# Fitting a helical minibinder to a DUF5758 domain

A lysine on a loop of the target, flanked by leucine and close to an aspartate, marked one end of the binding site. Beside it lay a largely hydrophobic patch with a glutamate at its edge. The target was a bacterial DUF5758 domain-containing protein, and the binder was a helical miniprotein of 79 residues. All structures and binding outcomes here were computational predictions, and none came from an experiment.

Target sequence: VPVEVIERWLKDESWRVRAAAMNACKANNIPVPVIRTIEPPEKVYKKCVGGIIVVASIPKDAQIRGNVGHKCRASKAVIVEIIGDLCGEQVGISKYDLKTLYYAGDEVEIDNFDFSDEECSTGFHFFCTIEEARRY

Starting binder: NELINKAIEYFEKAKKGELTKEELKDALFVVIKLMQPDESDEEIQKFVDENPDKMPKLFKILQHEYEQQLREKGLLPPN

The two are predicted to dock like this:
Amino acid sequence: VPVEVIERWLKDESWRVRAAAMNACKANNIPVPVIRTIEPPEKVYKKCVGGIIVVASIPKDAQIRGNVGHKCRASKAVIVEIIGDLCGEQVGISKYDLKTLYYAGDEVEIDNFDFSDEECSTGFHFFCTIEEARRY
Amino acid sequence: NELINKAIEYFEKAKKGELTKEELKDALFVVIKLMQPDESDEEIQKFVDENPDKMPKLFKILQHEYEQQLREKGLLPPN
């Protein structure tokens, strides 16, 4: 597929067409544009196992999908703080798979980030407020 | 449930400091399977086999969380 066609598809009104174009960019070693459906606050929040809250910041070059007031997902995150502890350990454990651990200072990057607008897909999932995260 | 009973037995061994490294691997598999029943056995086993350095801390945290769930269901006595 010609590069000019891919560039046209990146501007399509359908998120399905835009996601396909972003995947085509990746497959052809074309820089993937960063699309952020919201501008997150300085700190974002993720509810983890045992009621632990992971506080993170989302880098400016991270992909973001989601809407204000809903669960969002990002392609990158920097872990700032762990609120709470279990058994003396300050670590966040992903409720999604129980296999992803978060420590303050960690840099998270999602290699297989899904460019679609689907809420329940790959990414670092977060809420823009701590109250939303705690209610989850 | 036989899997829950197996987890409880491992939890008691862990409190006594009697889990071997091999038992810790199986114990973690069992707890993750109970807490994530939709996850494939292959994915859980791969994670446990590939991450030996994470196992003690992760098991300690998941044991605490799962024991609390069992107490809420009346399957363990109050602490």
């Amino acid at each position: 597929v010609p590069v000019e066609v891919i560039e046209r598809w990146l501007k399509d009104e359908s998120w399905r067409v835009r996601a396909a174009a972003m995947n085509a960019c990746k497959a052809n070693n074309i820089p993937v544009p960063v699309i952020r459906t919201i501008e997150p606050p300085e700190k974002v929040y993720k509810k983890c196992v045992g009621g632990i809250i992971v506080v993170a910041s989302i880098p400016k070059d991270a992909q973001i999908r989601g809407n204000v007031g809903h669960k969002c997902r990002a392609s990158k995150a920097v872990i700032v703080e762990i609120i709470g502890d279990l058994c003396g350990e300050q670590v966040g454990i992903s409720k999604y798979d129980l296999k992803t651990l978060y420590y303050a200072g960690d840099e998270v990057e999602i290699d297989n980030f899904d460019f679609s607008d689907e809420e329940c897909s790959t990414g670092f999932h977060f809420f823009c407020t701590i109250e939303e995260a705690r209610r989850y | 449930n036989e899997l829950i009973n197996k987890a409880i037995e491992y939890f008691e061994k862990a409190k006594k400091g009697e889990l071997t490294k091999e038992e810790l691997k199986d114990a973690l598999f069992v707890v993750i399977k109970l807490m994530q029943p939709d996850e494939s056995d292959e994915e859980i086993q791969k994670f446990v086999d590939e991450n030996p350095d994470k196992m003690p801390k992760l098991f300690k945290i998941l044991q605490h969380e799962y024991e609390q769930q069992l107490r809420e269901k009346g399957l363990l006595p109050p602490n």

At the start, binder residues M35, Q36, E39 and F47 met the target loop carrying that lysine, K99. The binder's fourth helix, from K57 to E65, lay across target V49, L86, C87, E89 and I93. Every swap below was made in the binder, and each mutant was compared with the parent sequence, meaning the best design up to that point.

## The two ends of the site

The first mutant was E43L+E65K. Binder E43 had only grazed target K99, while E65 rested against target V49. The predicted effect was negative. The mutant could not be placed reliably on the target, so its contacts were unknown. Losing both acids made the binder more positive, which may have suited the K99 region poorly.

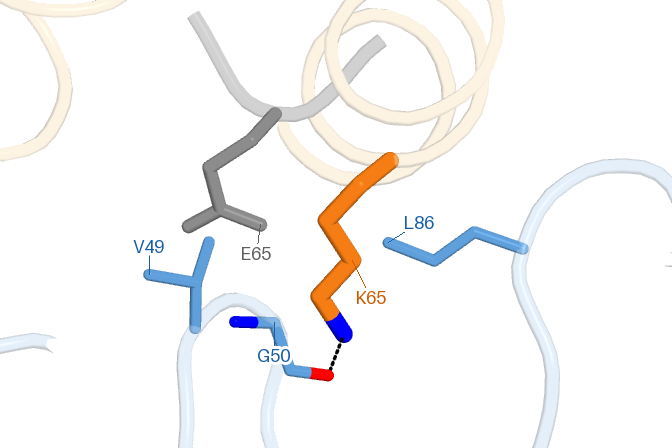
E65K near target V49, G50 and L86, with the old side chain gray, the new one orange and target residues blue. Here and below, any dashes link polar atoms that lie close in one sampled model; only those that persist from model to model count as bonds in the text.

Q36M replaced a loop glutamine that hydrogen-bonded to the backbone of target K95 and touched L98. The prediction was essentially unchanged, and the parent sequence stayed. Methionine lay along target Y96, D97 and L98, so its broader contact may have offset the lost hydrogen bond.

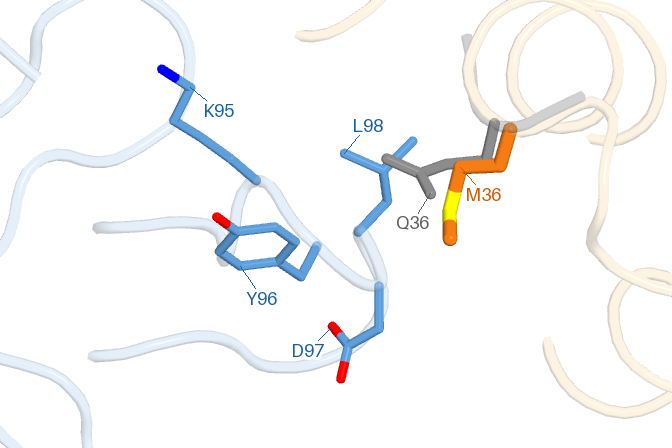
Q36M beside target K95, Y96, D97 and L98.

In F47E+L58Y, the outgoing phenylalanine had leaned on target K99 and the leucine on target I93. This mutant came out behind in the prediction, with no trustworthy binding geometry. Removing a hydrophobic ring or crowding I93 with tyrosine could each have been responsible.

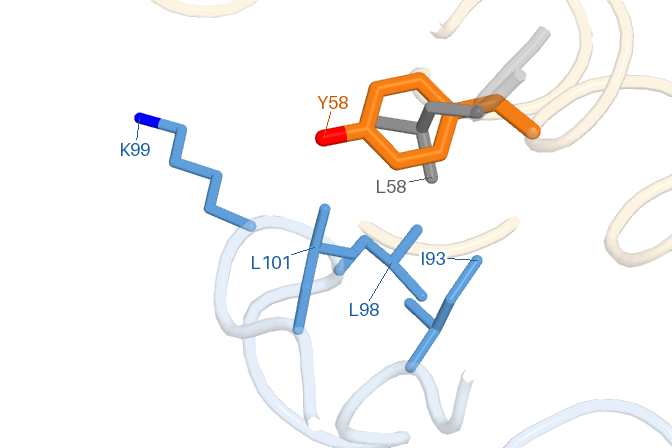
L58Y with target I93, L98, K99 and L101.

## The edge at target E89

K57S+I61V shortened two side chains on the fourth helix. K57 had formed a salt bridge with target E89, and I61 had contacted target L86, E89 and I93. The pair was expected to help, and it became the parent sequence. S57 hydrogen-bonded to E89, V61 kept the isoleucine's partners, and binder K60 now reached E89. Smaller side chains may have let the helix settle more comfortably, although neither swap was tested alone.

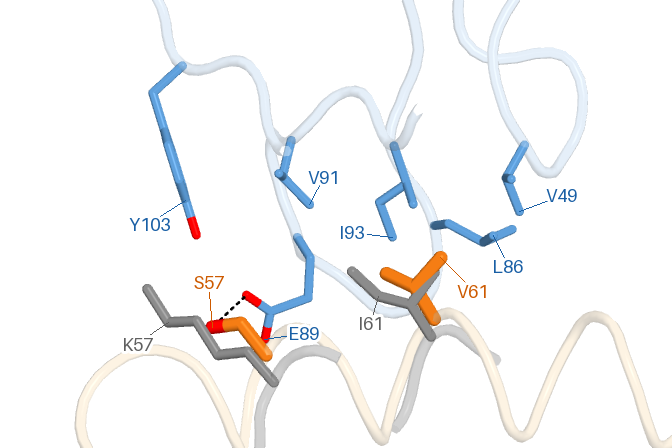
K57S+I61V among target V49, L86, E89, V91, I93 and Y103.

Next came M35L+K60W. M35 had sat against target L98, and K60 was now salt-bridged to target E89. The predicted effect was strongly negative, and the model found no convincing complex. Tryptophan could not replace the lysine's charge and added considerable bulk, though the branched leucine might also have fitted poorly.

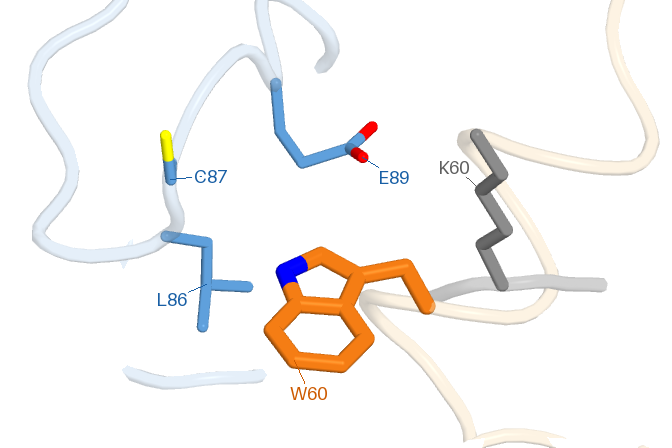
K60W near target L86, C87 and E89.

## The target loop from K95 to L101

F47Y+K54R made two conservative swaps, at residues touching target K99 and L101 respectively. Together they were expected to hurt. The placement of the binder became uncertain, leaving no contacts to explain why an added hydroxyl and a larger basic group fared this way.

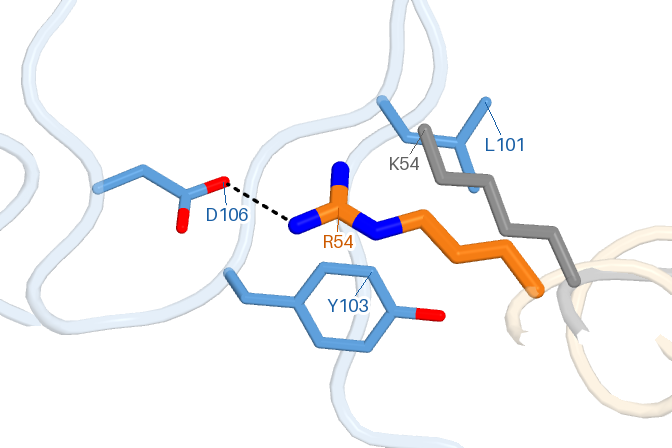
K54R beside target L101, Y103 and D106.

Q36E+E43Y altered the loop glutamine and the glutamate that brushed target K99. In this parent, Q36 touched target D97 and L98 and hydrogen-bonded to the backbone at Y96 and L98. The mutant fell behind in the prediction and had no dependable pose. Glutamate lacks the amide's hydrogen-bond donor and would have brought negative charge near D97, while tyrosine removed an acid near K99.

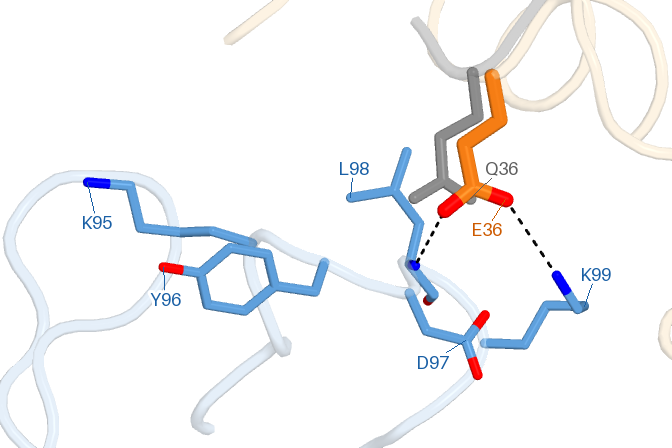
Q36E with target K95 through K99.

M35Y+Q36L replaced the methionine on target L98 and the same backbone-bonding glutamine. Here the predicted effect was negative. Y35 still met L98, and L36 met D97 and L98, but the backbone hydrogen bonds were gone and binder V61 lost target L86. Hydrophobic contact apparently did not compensate in this combination.

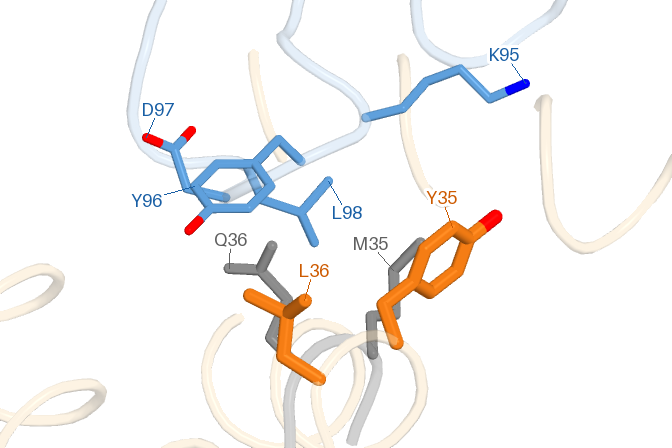
M35Y+Q36L against target K95, Y96, D97 and L98.

Q36M+F47Y revisited two swaps, removing the glutamine's bonds to the target backbone and modifying the ring on target K99. It came out behind in the prediction. Y47 gained a hydrogen bond to the K99 backbone and M36 touched D97 and L98, but binder V61 lost target L86 and binder L62 lost target L98. Since Q36M alone had been neutral, suspicion fell on the tyrosine, although that earlier comparison used a different parent.

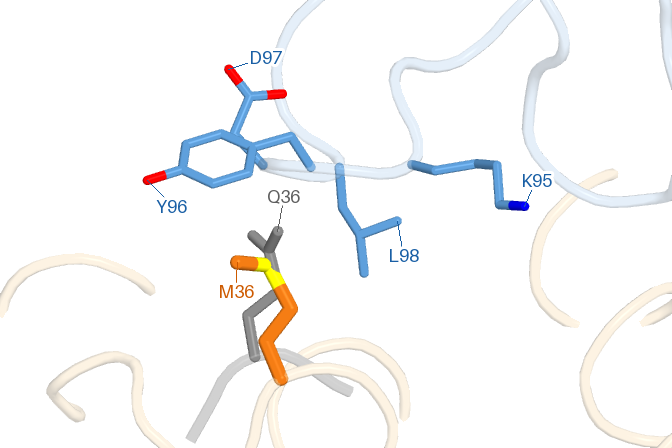
Q36M alongside target K95, Y96, D97 and L98.

## The hydrophobic patch around target I93

L58H changed only the leucine resting on target I93. The predicted effect was strongly positive, and the mutant became the parent sequence. Histidine kept I93, reached L101 and hydrogen-bonded to the backbone of target L98. Elsewhere, binder K54 met target Y103, L62 met target I93, and K60 bonded to the target's C87 backbone. As a lone swap it earned the credit, probably because its shape seated the helix better than leucine had.

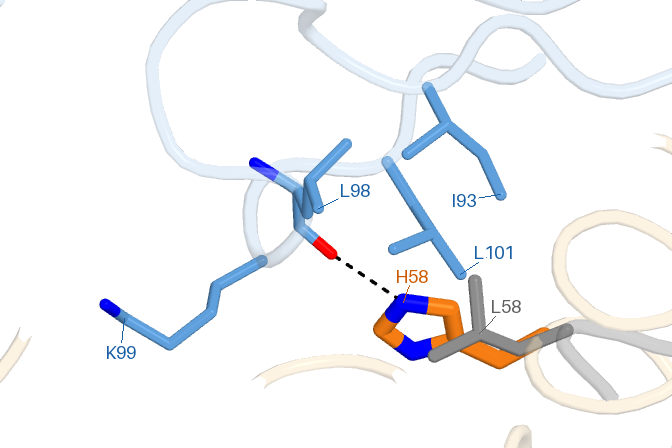
L58H among target I93, L98, K99 and L101.

H58W+V61F enlarged both that histidine, on target I93 and L101, and the valine on target L86, E89 and I93. This was expected to hurt badly. No credible arrangement of the complex emerged, plausibly because the middle of the interface lacked room for such large rings.

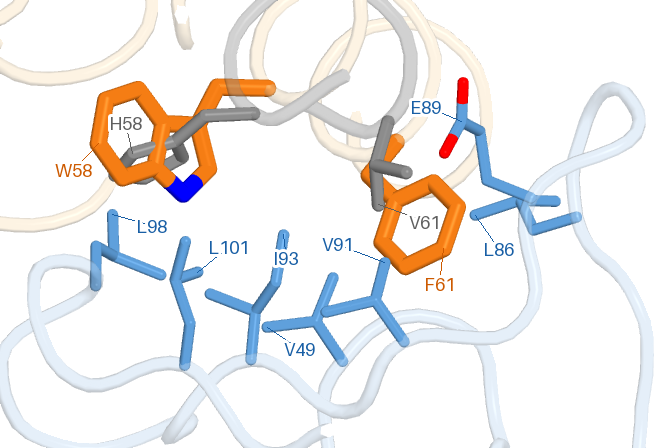
H58W+V61F with target V49, L86, E89, V91, I93, L98 and L101.

With F47Q+E65L, the ring on target K99 became an amide and the acid on target V49 became hydrophobic. The mutant came out far behind in the prediction, and its position on the target was unresolved. Losing the phenylalanine's flat nonpolar face was one possible cause, but the leucine could not be cleared.

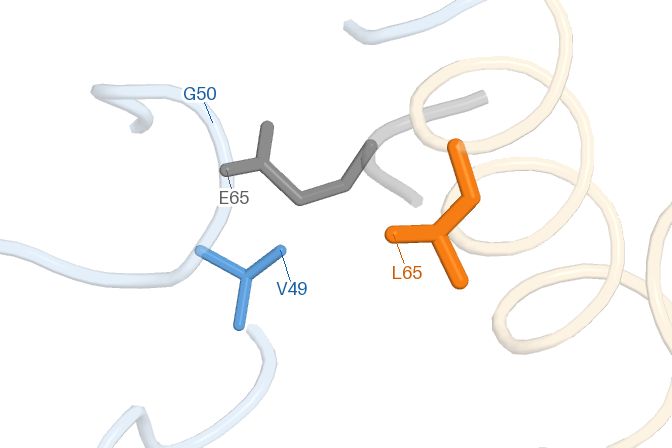
E65L near target V49 and G50, overlaid on the parent's pose.

H58V+E65S trimmed the histidine that bonded to the target's L98 backbone and the glutamate against target V49. It came out ahead in the prediction and was carried forward. V58 held I93 and L101 without a hydrogen bond, and S65 only skimmed V49 and G50. Binder E43 gained a salt bridge to target K99, F47 reached L101 and V61 reached I52, while S57 lost its bond to target E89 and K60 left C87. The histidine's hydrogen bond was thus dispensable here, which suggested that fit mattered more at position 58.

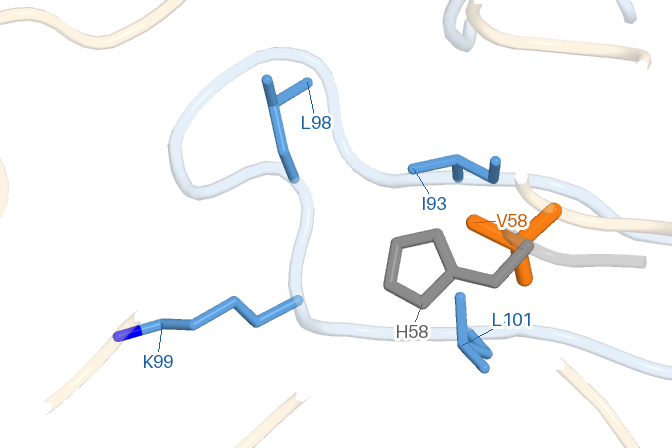
H58V beside target I93, L98, K99 and L101.

E39A+V58E removed an acid salt-bridged to target K99 and replaced the valine on target I93 and L101 with an acid. The predicted effect was sharply negative, with no reliable pose to inspect. Burying a carboxylate among hydrophobic side chains is usually costly, and the missing salt bridge may have added to that.

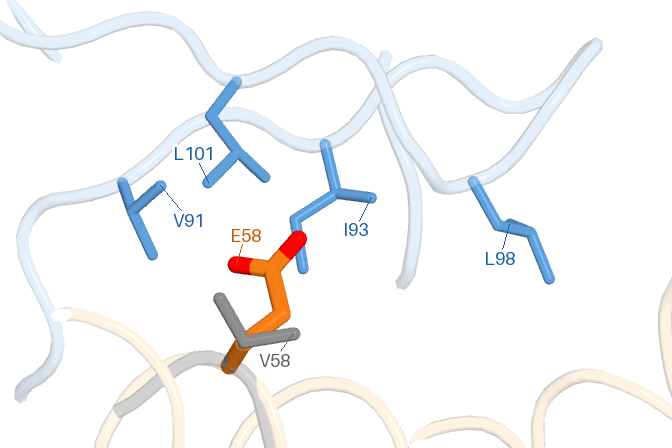
V58E near target V91, I93, L98 and L101, overlaid on the parent's pose.

F47E+V61I changed the ring spanning target K99 and L101 and the valine touching target I52, E89 and I93. The pair was expected to hurt a great deal. E47 formed a salt bridge with K99 but no longer covered L101, and I61 additionally reached C87 and V91. Meanwhile binder E39 lost its bridge to K99, and Q36 lost a bond to the target's K95 backbone. The new salt bridge seemed merely to replace an old one, at the price of hydrophobic cover.

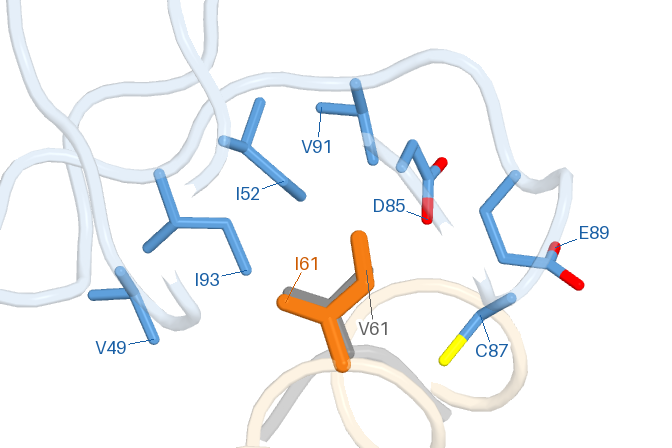
V61I among target V49, I52, D85, C87, E89, V91 and I93.

## The rims at target G50, C87 and K99

H64F+S65E replaced two residues in faint contact, the histidine with target L86 and the serine with target V49 and G50. The predicted effect was positive, making this the new parent sequence. F64 lay against G50, L86 and C87, and the restored E65 touched V49 and hydrogen-bonded to the G50 backbone. Binder K60 lost its salt bridge to target E89, and E39 moved close to the like-charged target D97. Better coverage of this rim probably outweighed those costs.

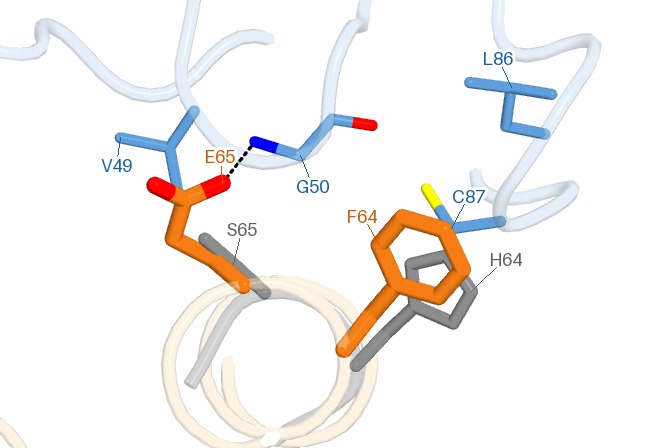
H64F+S65E at target V49, G50, L86 and C87.

S57A+F64H took away the hydroxyl that was again bonded to target E89 and exchanged the ring on target G50, L86 and C87. This mutant ended up behind in the prediction. A57 barely reached E89 and V91, H64 lost C87, and binder I32 and Q36 gave up interactions with target L98. K60 regained its salt bridge to E89, apparently too little to offset the looser fit.

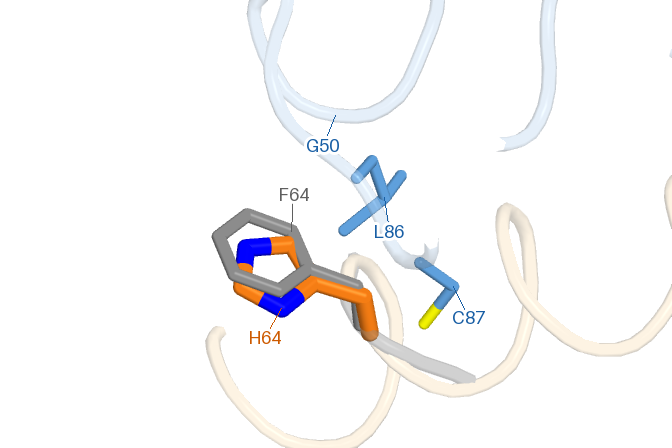
F64H next to target G50, L86 and C87.

E39D shortened the acid that lay along target K99, formed a salt bridge with it and sat near target D97. The predicted effect was negligible, so the parent was kept. Aspartate preserved both the bridge and the proximity to D97, suggesting that reach mattered little while the charge remained.

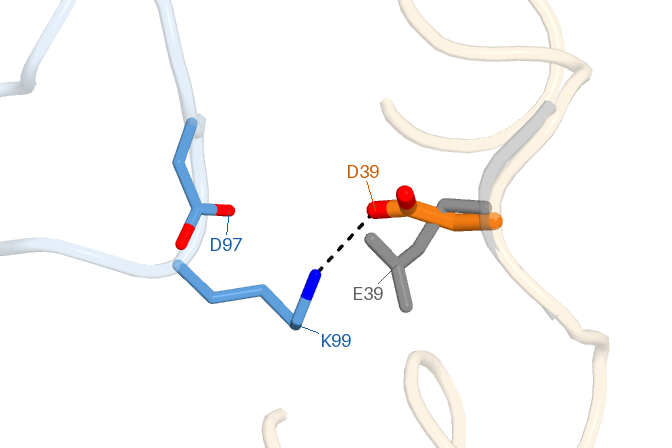
E39D with target D97 and K99.

V58I+F64S lengthened the valine on target I93 and L101 and removed the ring from target G50, L86 and C87. The combination was expected to hurt. I58 kept the same partners, whereas S64 only grazed L86. Binder E43 also lost contact with target K99, although K60 again bridged to E89. The uncovered rim was the likelier cause, but the isoleucine was not tested separately.

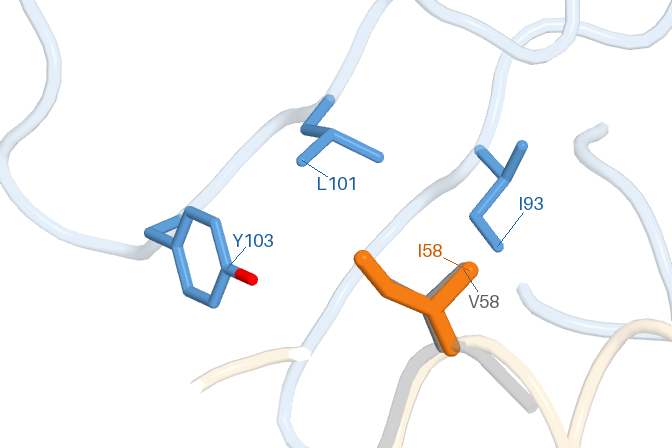
V58I near target I93, L101 and Y103.

## What the target asked of a binder

The best design was the one produced by H64F+S65E. It differed from the start by K57S+L58V+I61V+H64F, came out far ahead of it in the prediction, and had a confidently modelled interface.

Final binder: NELINKAIEYFEKAKKGELTKEELKDALFVVIKLMQPDESDEEIQKFVDENPDKMPSVFKVLQFEYEQQLREKGLLPPN

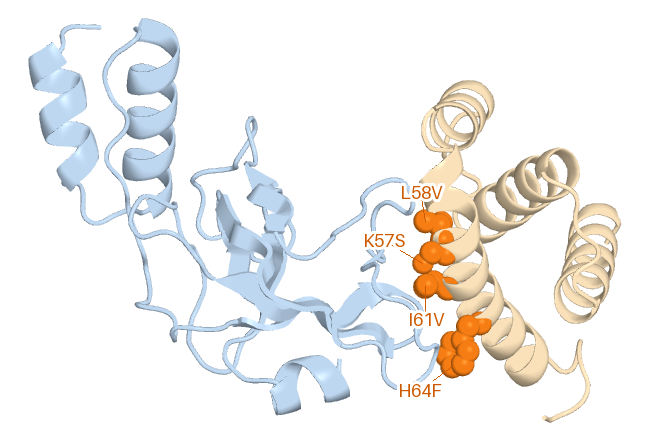
The whole final complex, with the target pale blue, the binder pale orange and side chains differing from the start as orange spheres.

The predictions favored compact side chains in the middle of the fourth helix. Valines at binder positions 58 and 61 together covered target V49, I52, I93 and L101, and histidine also served well at 58. Mutants with tyrosine, tryptophan or glutamate at 58, or phenylalanine at 61, all fell behind, although each carried a second swap.

At the rims, the predictions favored a small hydrogen-bond donor at binder position 57 for target E89 and a hydrophobic ring at 64 over target G50, L86 and C87. Glutamate at 65 could bond to the G50 backbone, though serine was tolerated there.

Along the target's K99 loop, the favored arrangement kept phenylalanine at binder position 47, an acid of either length at 39, and M35 and Q36 against target L98. Every mutant that replaced F47 lost ground, always alongside another swap. Overall, the predictions argued against crowding the center, burying charge there, or giving up hydrophobic cover for an extra polar contact.